# A nanobody on a STAS domain-containing protein

The nanobody covers a stretch of helix near the end of the target chain, along with neighbouring helices and loops that mix nonpolar, polar and acidic side chains. The target is a STAS domain-containing protein from a Planctomycetota bacterium, possibly a single domain of it. All structures and outcomes here are computed, and none has been tested by experiment.

Target sequence: MKGFEVAKSDDALYVRVHGLGSMTSAPALEAFVDHELQTGGVRQLVLDLAECSGVDSTFMGTLLGINNRLSDQGEGAGVALVNVDDHARKQLSSVGLDAFLTLVEGETRLPKKLRLTPLPAKPVGDRERLKLMLKAHKDLVAADERNRAKFGLFLEAIVAELGE

Starting nanobody: QVQLQESGGGLVQAGGSLRLSCAASGSVSDLLLIGWYRQAPGKQRELVAHSYSNGKINYADSVKGRFTISRDNAKNTVYLQMNSLKPEDTAVYYCNAIKVLEETDWGEYWGQGTQVTVSS

This is the structural model for those sequences.
Amino acid sequence: MKGFEVAKSDDALYVRVHGLGSMTSAPALEAFVDHELQTGGVRQLVLDLAECSGVDSTFMGTLLGINNRLSDQGEGAGVALVNVDDHARKQLSSVGLDAFLTLVEGETRLPKKLRLTPLPAKPVGDRERLKLMLKAHKDLVAADERNRAKFGLFLEAIVAELGE
Amino acid sequence: QVQLQESGGGLVQAGGSLRLSCAASGSVSDLLLIGWYRQAPGKQRELVAHSYSNGKINYADSVKGRFTISRDNAKNTVYLQMNSLKPEDTAVYYCNAIKVLEETDWGEYWGQGTQVTVSS
Repeated sequence: MKGFEVAKSDDALYVRVHGLGSMTSAPALEAFVDHELQTGGVRQLVLDLAECSGVDSTFMGTLLGINNRLSDQGEGAGVALVNVDDHARKQLSSVGLDAFLTLVEGETRLPKKLRLTPLPAKPVGDRERLKLMLKAHKDLVAADERNRAKFGLFLEAIVAELGE
Repeated sequence: QVQLQESGGGLVQAGGSLRLSCAASGSVSDLLLIGWYRQAPGKQRELVAHSYSNGKINYADSVKGRFTISRDNAKNTVYLQMNSLKPEDTAVYYCNAIKVLEETDWGEYWGQGTQVTVSS
């Protein structure tokens, strides 16, 4: 199926990605993380990509934003990706995210005690979607200047559409 | 998928005019931007004009007052009216578009280009 299955255990959030990690799916993930961060005690987000078919640049920028927020919690806090295949690794490296996220080597099984439950989708309107895309791509450019050449025209188009 | 096809290029004397067309087909309902770039021999590709979905238009300084971009939404076609042409306008002119995709991120699309040659 498409979407996320989630669990919280100790100080970590666990997310299994089914299908494409994308601008359409990112709002649900971001809302889940926002909610759990408000309750405190969260230091790590672990994404399991075993069932993931790929990621787009908006999703990658969203992960970076989450990583930045978690890293403020101290050393060892952040986003970790497990079960990353060569395709996903190339996508992440193409925007420089391998320098910021922890990509765990080898095959990893999530703890058996976890009870993963489906995370409801979070549809958003066109304007909210554009704002999410703008934030994600600004974060990617801030992290790696090479991304300005890749996303500059798109950023200009979004800024114009939003009237900013 | 968006396909862009340019037409209207050719040879013209300095001071003359040409009108370029860019026909957009495929999934064209949500274009954020459509516009024109050009590339002269030995030079990098440069902006000529952008037409944004909100009605804003941006022109390169080198063409302001001489070139006009317009759009026929019924035909999904963008035009570039080029007046008072100079030899410096000689280039391959490319149509481009930016689209937000329905399920994924976004796409950037380019036509194959049309040659404009301005003789003195």

Numbering runs sequentially along each chain, without an antibody scheme. Substitutions and numbered positions refer to the binder, while names such as A157 refer to the target. Each round modifies the reference, the best design so far, and is compared with it.

## The CDR2 and CDR3 contacts

What happens with N to S at position 54 and D to T at position 105? The pair is expected to hurt. In the reference, the CDR2 asparagine hydrogen-bonds to the backbone of the target's A160, and the CDR3 aspartate bonds to S57 and T58. The variant cannot be placed reliably, so neither substitution can be singled out.

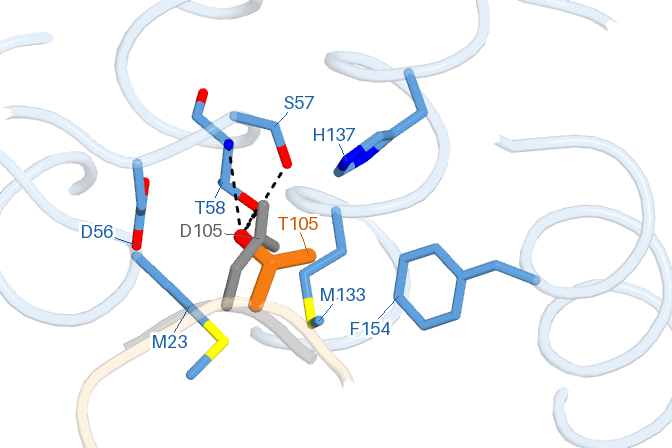
D to T at position 105 is shown near D56, S57 and T58, with the old side chain gray, the new one orange and target residues blue. Each close-up shows one of several predicted models, with close polar atoms joined by dashes; the text counts only contacts that most of the models share.

Does Y to K at position 52 suit CDR2? By the model, this design is far less likely to bind. The tyrosine rests against the target's A157 and A160, and a flexible, charged lysine is probably a poor cover for those alanines. Its own placement is uncertain.

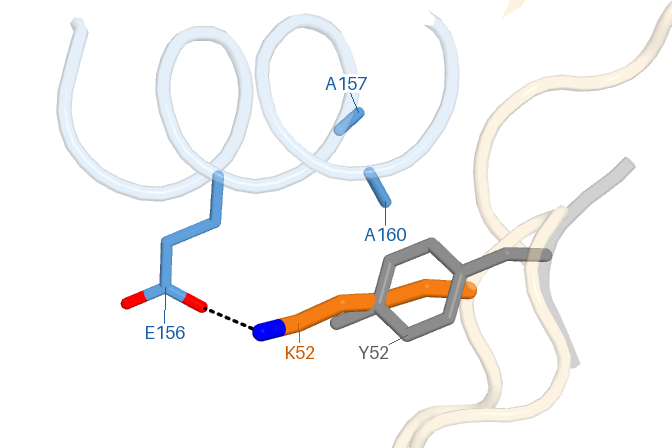
Y to K at position 52 is shown with target E156, A157 and A160.

How do Y to L at position 52, N to H at 54, T to R at 104 and W to Y at 106 fare together? They rank far lower. They alter the alanine contact, the bond to A160 and the tryptophan's packing against M133, F151 and F154, while position 104 only grazes the target. With no dependable structure, the cause stays open.

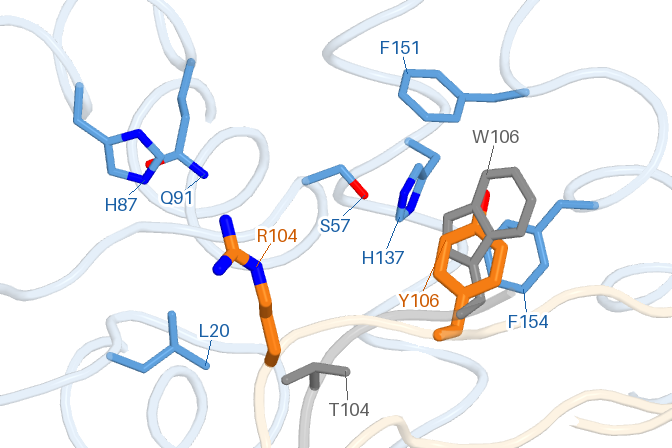
W to Y at position 106 and T to R at 104 appear with target L20, H137, F151 and F154.

## CDR1 and CDR2 along the target helix

What about L to W at position 32 with K to H at position 56? This is expected to hurt badly. The CDR1 leucine lies against the target's A157 and E161, whereas the CDR2 lysine hardly reaches the target. Tryptophan may be too bulky, but the pose is uncertain and the two effects cannot be separated.

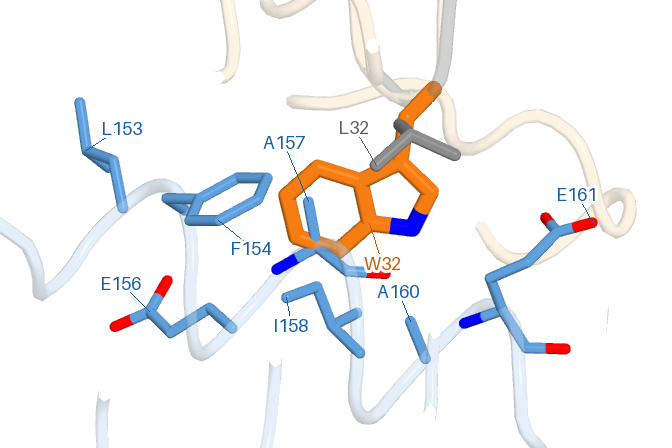
L to W at position 32, laid onto the earlier design's pose, is shown with target A157, I158 and E161.

And L to H at position 32 alone? It ranks lower. No trustworthy pose emerges, but a flat, polar ring plausibly fits the helix less well than leucine does.

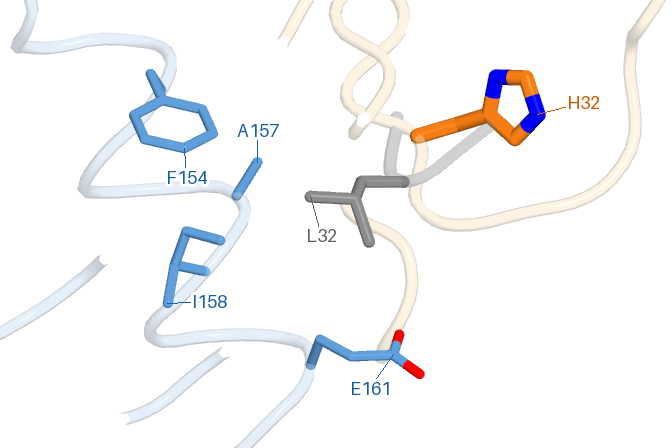
L to H at position 32 appears beside target F154, A157, I158 and E161.

What does S to R at position 53 do? The model makes this design far more likely to bind, and it becomes the reference. The CDR2 serine offers the target's E161 a hydrogen bond, while arginine lies along it and forms a salt bridge. That charge pairing probably explains the gain. Packing against L153 also passes from framework position 37 to position 98.

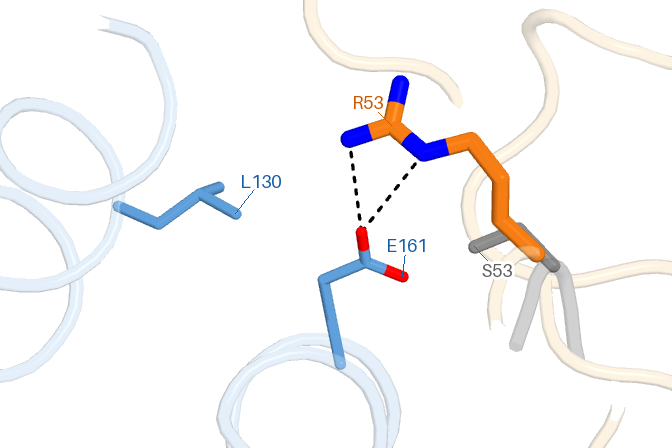
S to R at position 53 is shown with target L130 and E161.

## Across the middle of the interface

Where do L to Y at position 33, R to I at 53, I to N at 98 and D to S at 105 lead? The design ranks far lower, and its pose is unresolved. Isoleucine cannot keep the salt bridge to E161, and asparagine puts a polar group where the binder meets L153, F154 and A157. Either could matter, as could the altered contacts with A157 at position 33 and S57 and T58 at 105.

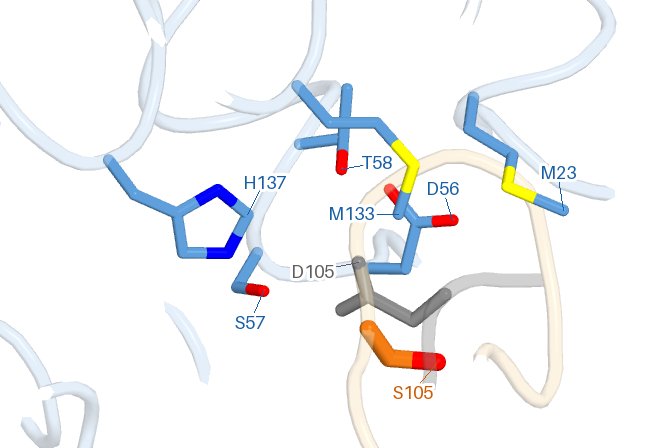
D to S at position 105, laid onto the earlier design's pose, appears with target D56, S57 and T58.

How does CDR3 respond to I to F at position 98 and E to L at 102? These substitutions are expected to hurt greatly. Phenylalanine keeps the target's L153 and F154 but loses A157, and the tryptophan at 106 loses M133. Position 102 remains marginal with either residue. The larger ring may upset the packing, though it is not tested alone.

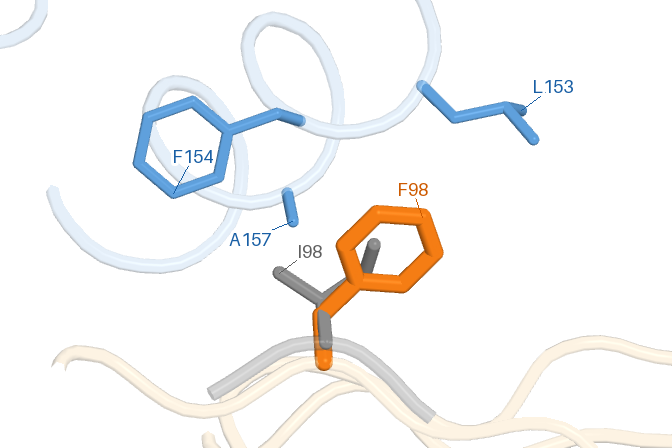
I to F at position 98 is shown against target L153, F154 and A157.

What follows from L to S at position 32, L to N at 33, E to D at 103 and T to D at 104? Binding is far less likely, by the model, and there is no reliable pose. Both CDR1 leucines leave the surface around the target's A157, and an acid replaces a threonine that hydrogen-bonds to D56. Lost packing and charge repulsion are both plausible causes. Position 103 has little contact to lose.

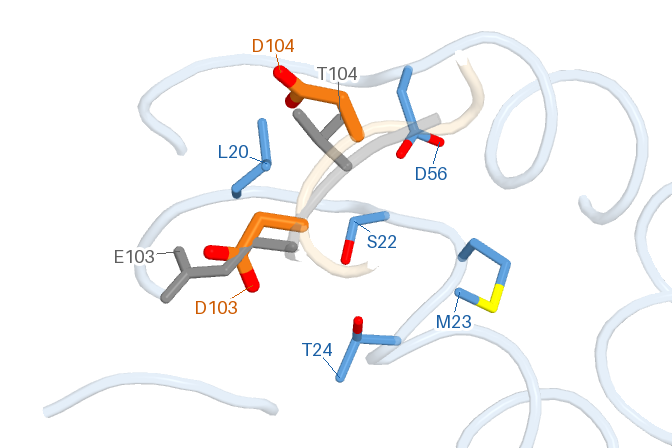
T to D at position 104 and E to D at 103 appear with target S22, M23, T24 and D56.

Does L to F at position 31 matter? The design ranks about the same, and the reference stays. Neither CDR1 side chain touches the target consistently, which fits the result, although the arginine at 53 loses its packing against E161.

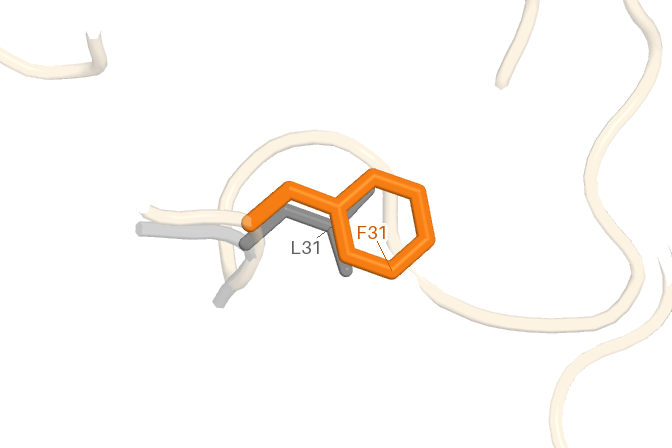
L to F at position 31 is shown with no target residue close enough to draw.

## The tip of CDR3

What about W to Y at position 106 on its own? It is expected to make little difference and is not kept. Tyrosine still meets the target's F151 and F154 but gives up M133 and a hydrogen bond to H137, while position 105 gains packing against T58. Contact with the two phenylalanines may be what counts.

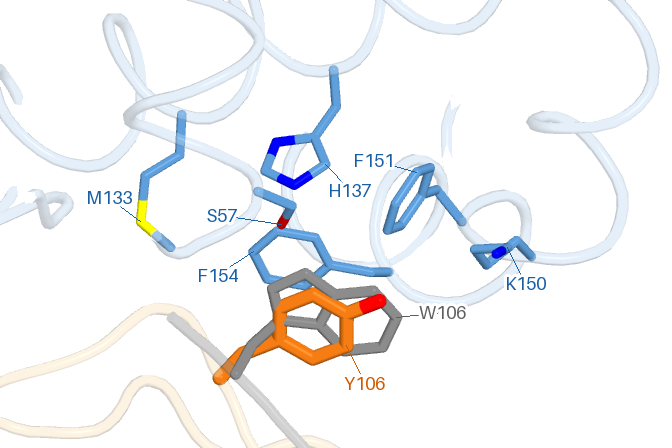
W to Y at position 106 appears with target M133, H137, F151 and F154.

How do V to I at position 100, L to Y at 101, D to T at 105 and W to F at 106 compare? They rank higher, and all four enter the reference. Isoleucine keeps the target's M23 and M133, position 101 stays peripheral, and phenylalanine keeps F151 and F154 while losing M133 and H137. Threonine removes a negative charge beside D56, hydrogen-bonds to D56 and T58, and touches F154. Position 103 gains L20, and 104 loses its bond to D56. This round alone cannot assign the credit.

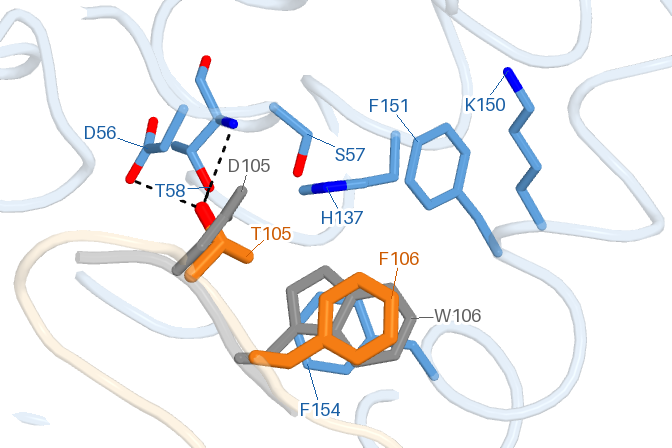
D to T at position 105 and W to F at 106 are shown with target D56, T58, F151 and F154.

What if T to D at position 105 is made alone? By the model, binding becomes less likely. Aspartate bonds to the target's S57 but loses the bonds to D56 and T58 and the contact with F154, and again sets like charges side by side. Threonine is therefore favored in this background, so the opening round's loss may owe more to position 54 or to a different context.

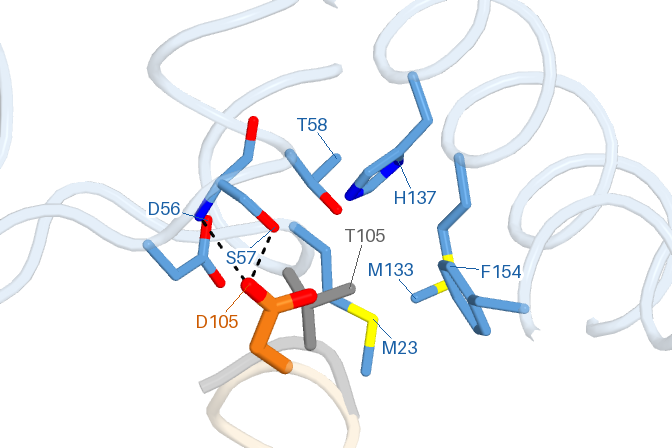
T to D at position 105 appears with target D56, S57, T58 and F154.

And R to S at position 53 together with T to D at 105? The design ranks far lower. Aspartate again trades D56 and T58 bonds for S57, and serine reduces the E161 salt bridge to a hydrogen bond. The drop exceeds that for aspartate alone, supporting a separate contribution from arginine.

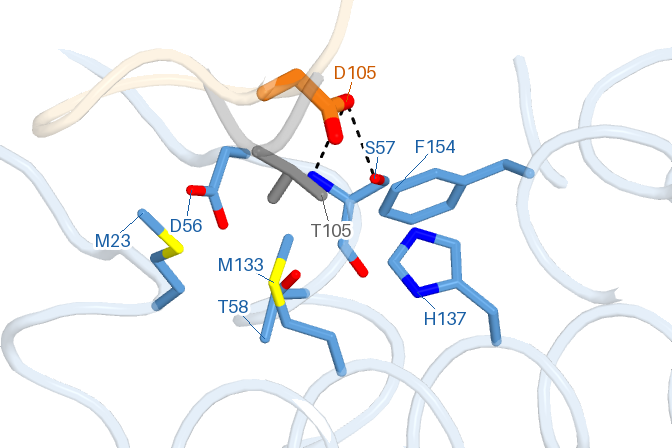
T to D at position 105 is shown near target M23, D56, S57 and T58.

## The helix face and its edges

What comes of L to F at position 32, H to N at 50, I to H at 100 and T to S at 104? The set is expected to hurt severely. Positions 50 and 104 only skim the target, so suspicion falls on the rings replacing leucine beside A157 and isoleucine beside M23 and M133. The model gives no firm pose to check this.

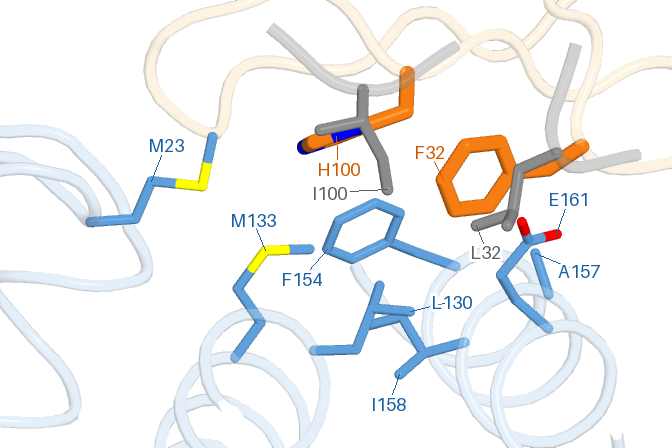
L to F at position 32 and I to H at 100 appear with target M23, M133, F154 and A157.

How do N to S at position 54 and E to V at 103 fare? The variant is far less likely to bind, by the model. Serine keeps contact with the target's E161 but loses the bond to the A160 backbone. Valine still touches L20, while position 105 loses its backbone bond to D56. Both designs with serine at 54 rank lower, though neither isolates it.

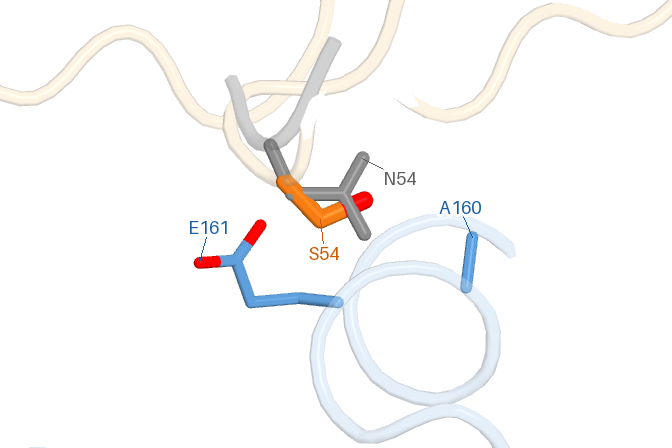
N to S at position 54 is shown with target A160 and E161.

What do Y to V at position 52 and K to E at 56 bring? They are expected to help, and both join the reference. Valine sits against the target's A160 and E161 rather than A157 and A160, while position 56 stays at the fringe. The arginine at 53 adds a salt bridge to D126, position 54 bonds to the E161 backbone, and position 108 reaches L153. CDR2 may settle more closely, but the credit belongs to the pair.

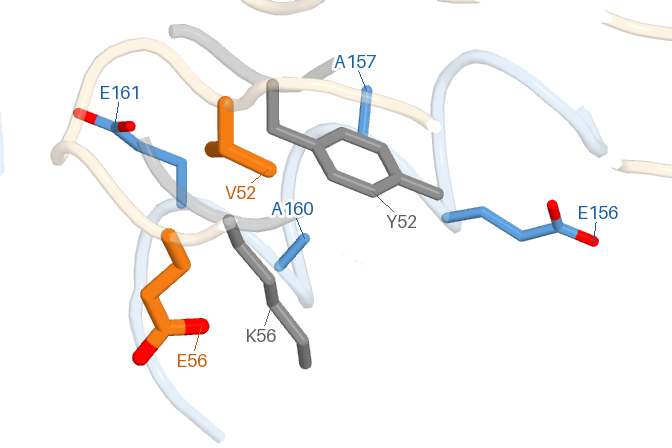
Y to V at position 52 and K to E at 56 appear with target E156, A157, A160 and E161.

## What this target wants

This last reference is the best design overall, ranking far higher than the start with a confidently predicted interface.

Final nanobody: QVQLQESGGGLVQAGGSLRLSCAASGSVSDLLLIGWYRQAPGKQRELVAHSVRNGEINYADSVKGRFTISRDNAKNTVYLQMNSLKPEDTAVYYCNAIKIYEETTFGEYWGQGTQVTVSS

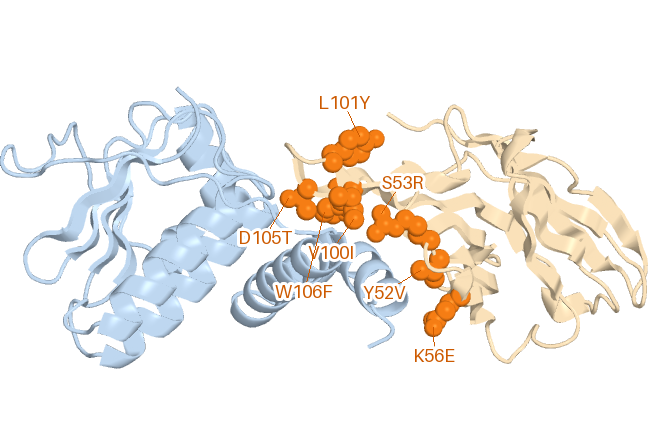
The whole final complex shows the target in pale blue, the binder in pale orange and side chains that differ from the start as orange spheres.

The predictions most clearly favor arginine at position 53, facing the target's E161 and D126, and threonine at 105, bonding to D56 and T58. Around these, they favor nonpolar cover: leucines at 32 and 33 and isoleucine at 98 on the helix around A157, valine or isoleucine at 100 against M23 and M133, and an aromatic ring at 106 against F151 and F154. Valine at 52, paired with glutamate at 56, suits the edge near A160, where asparagine at 54 bonds to the backbone.

The predictions argue against aspartate at 105, lysine at 52 and histidine at 32. On weaker evidence from combined substitutions, they also discourage serine at 54, bulky rings at 32 or 98, and polar replacements for the side chains covering the target's nonpolar surface.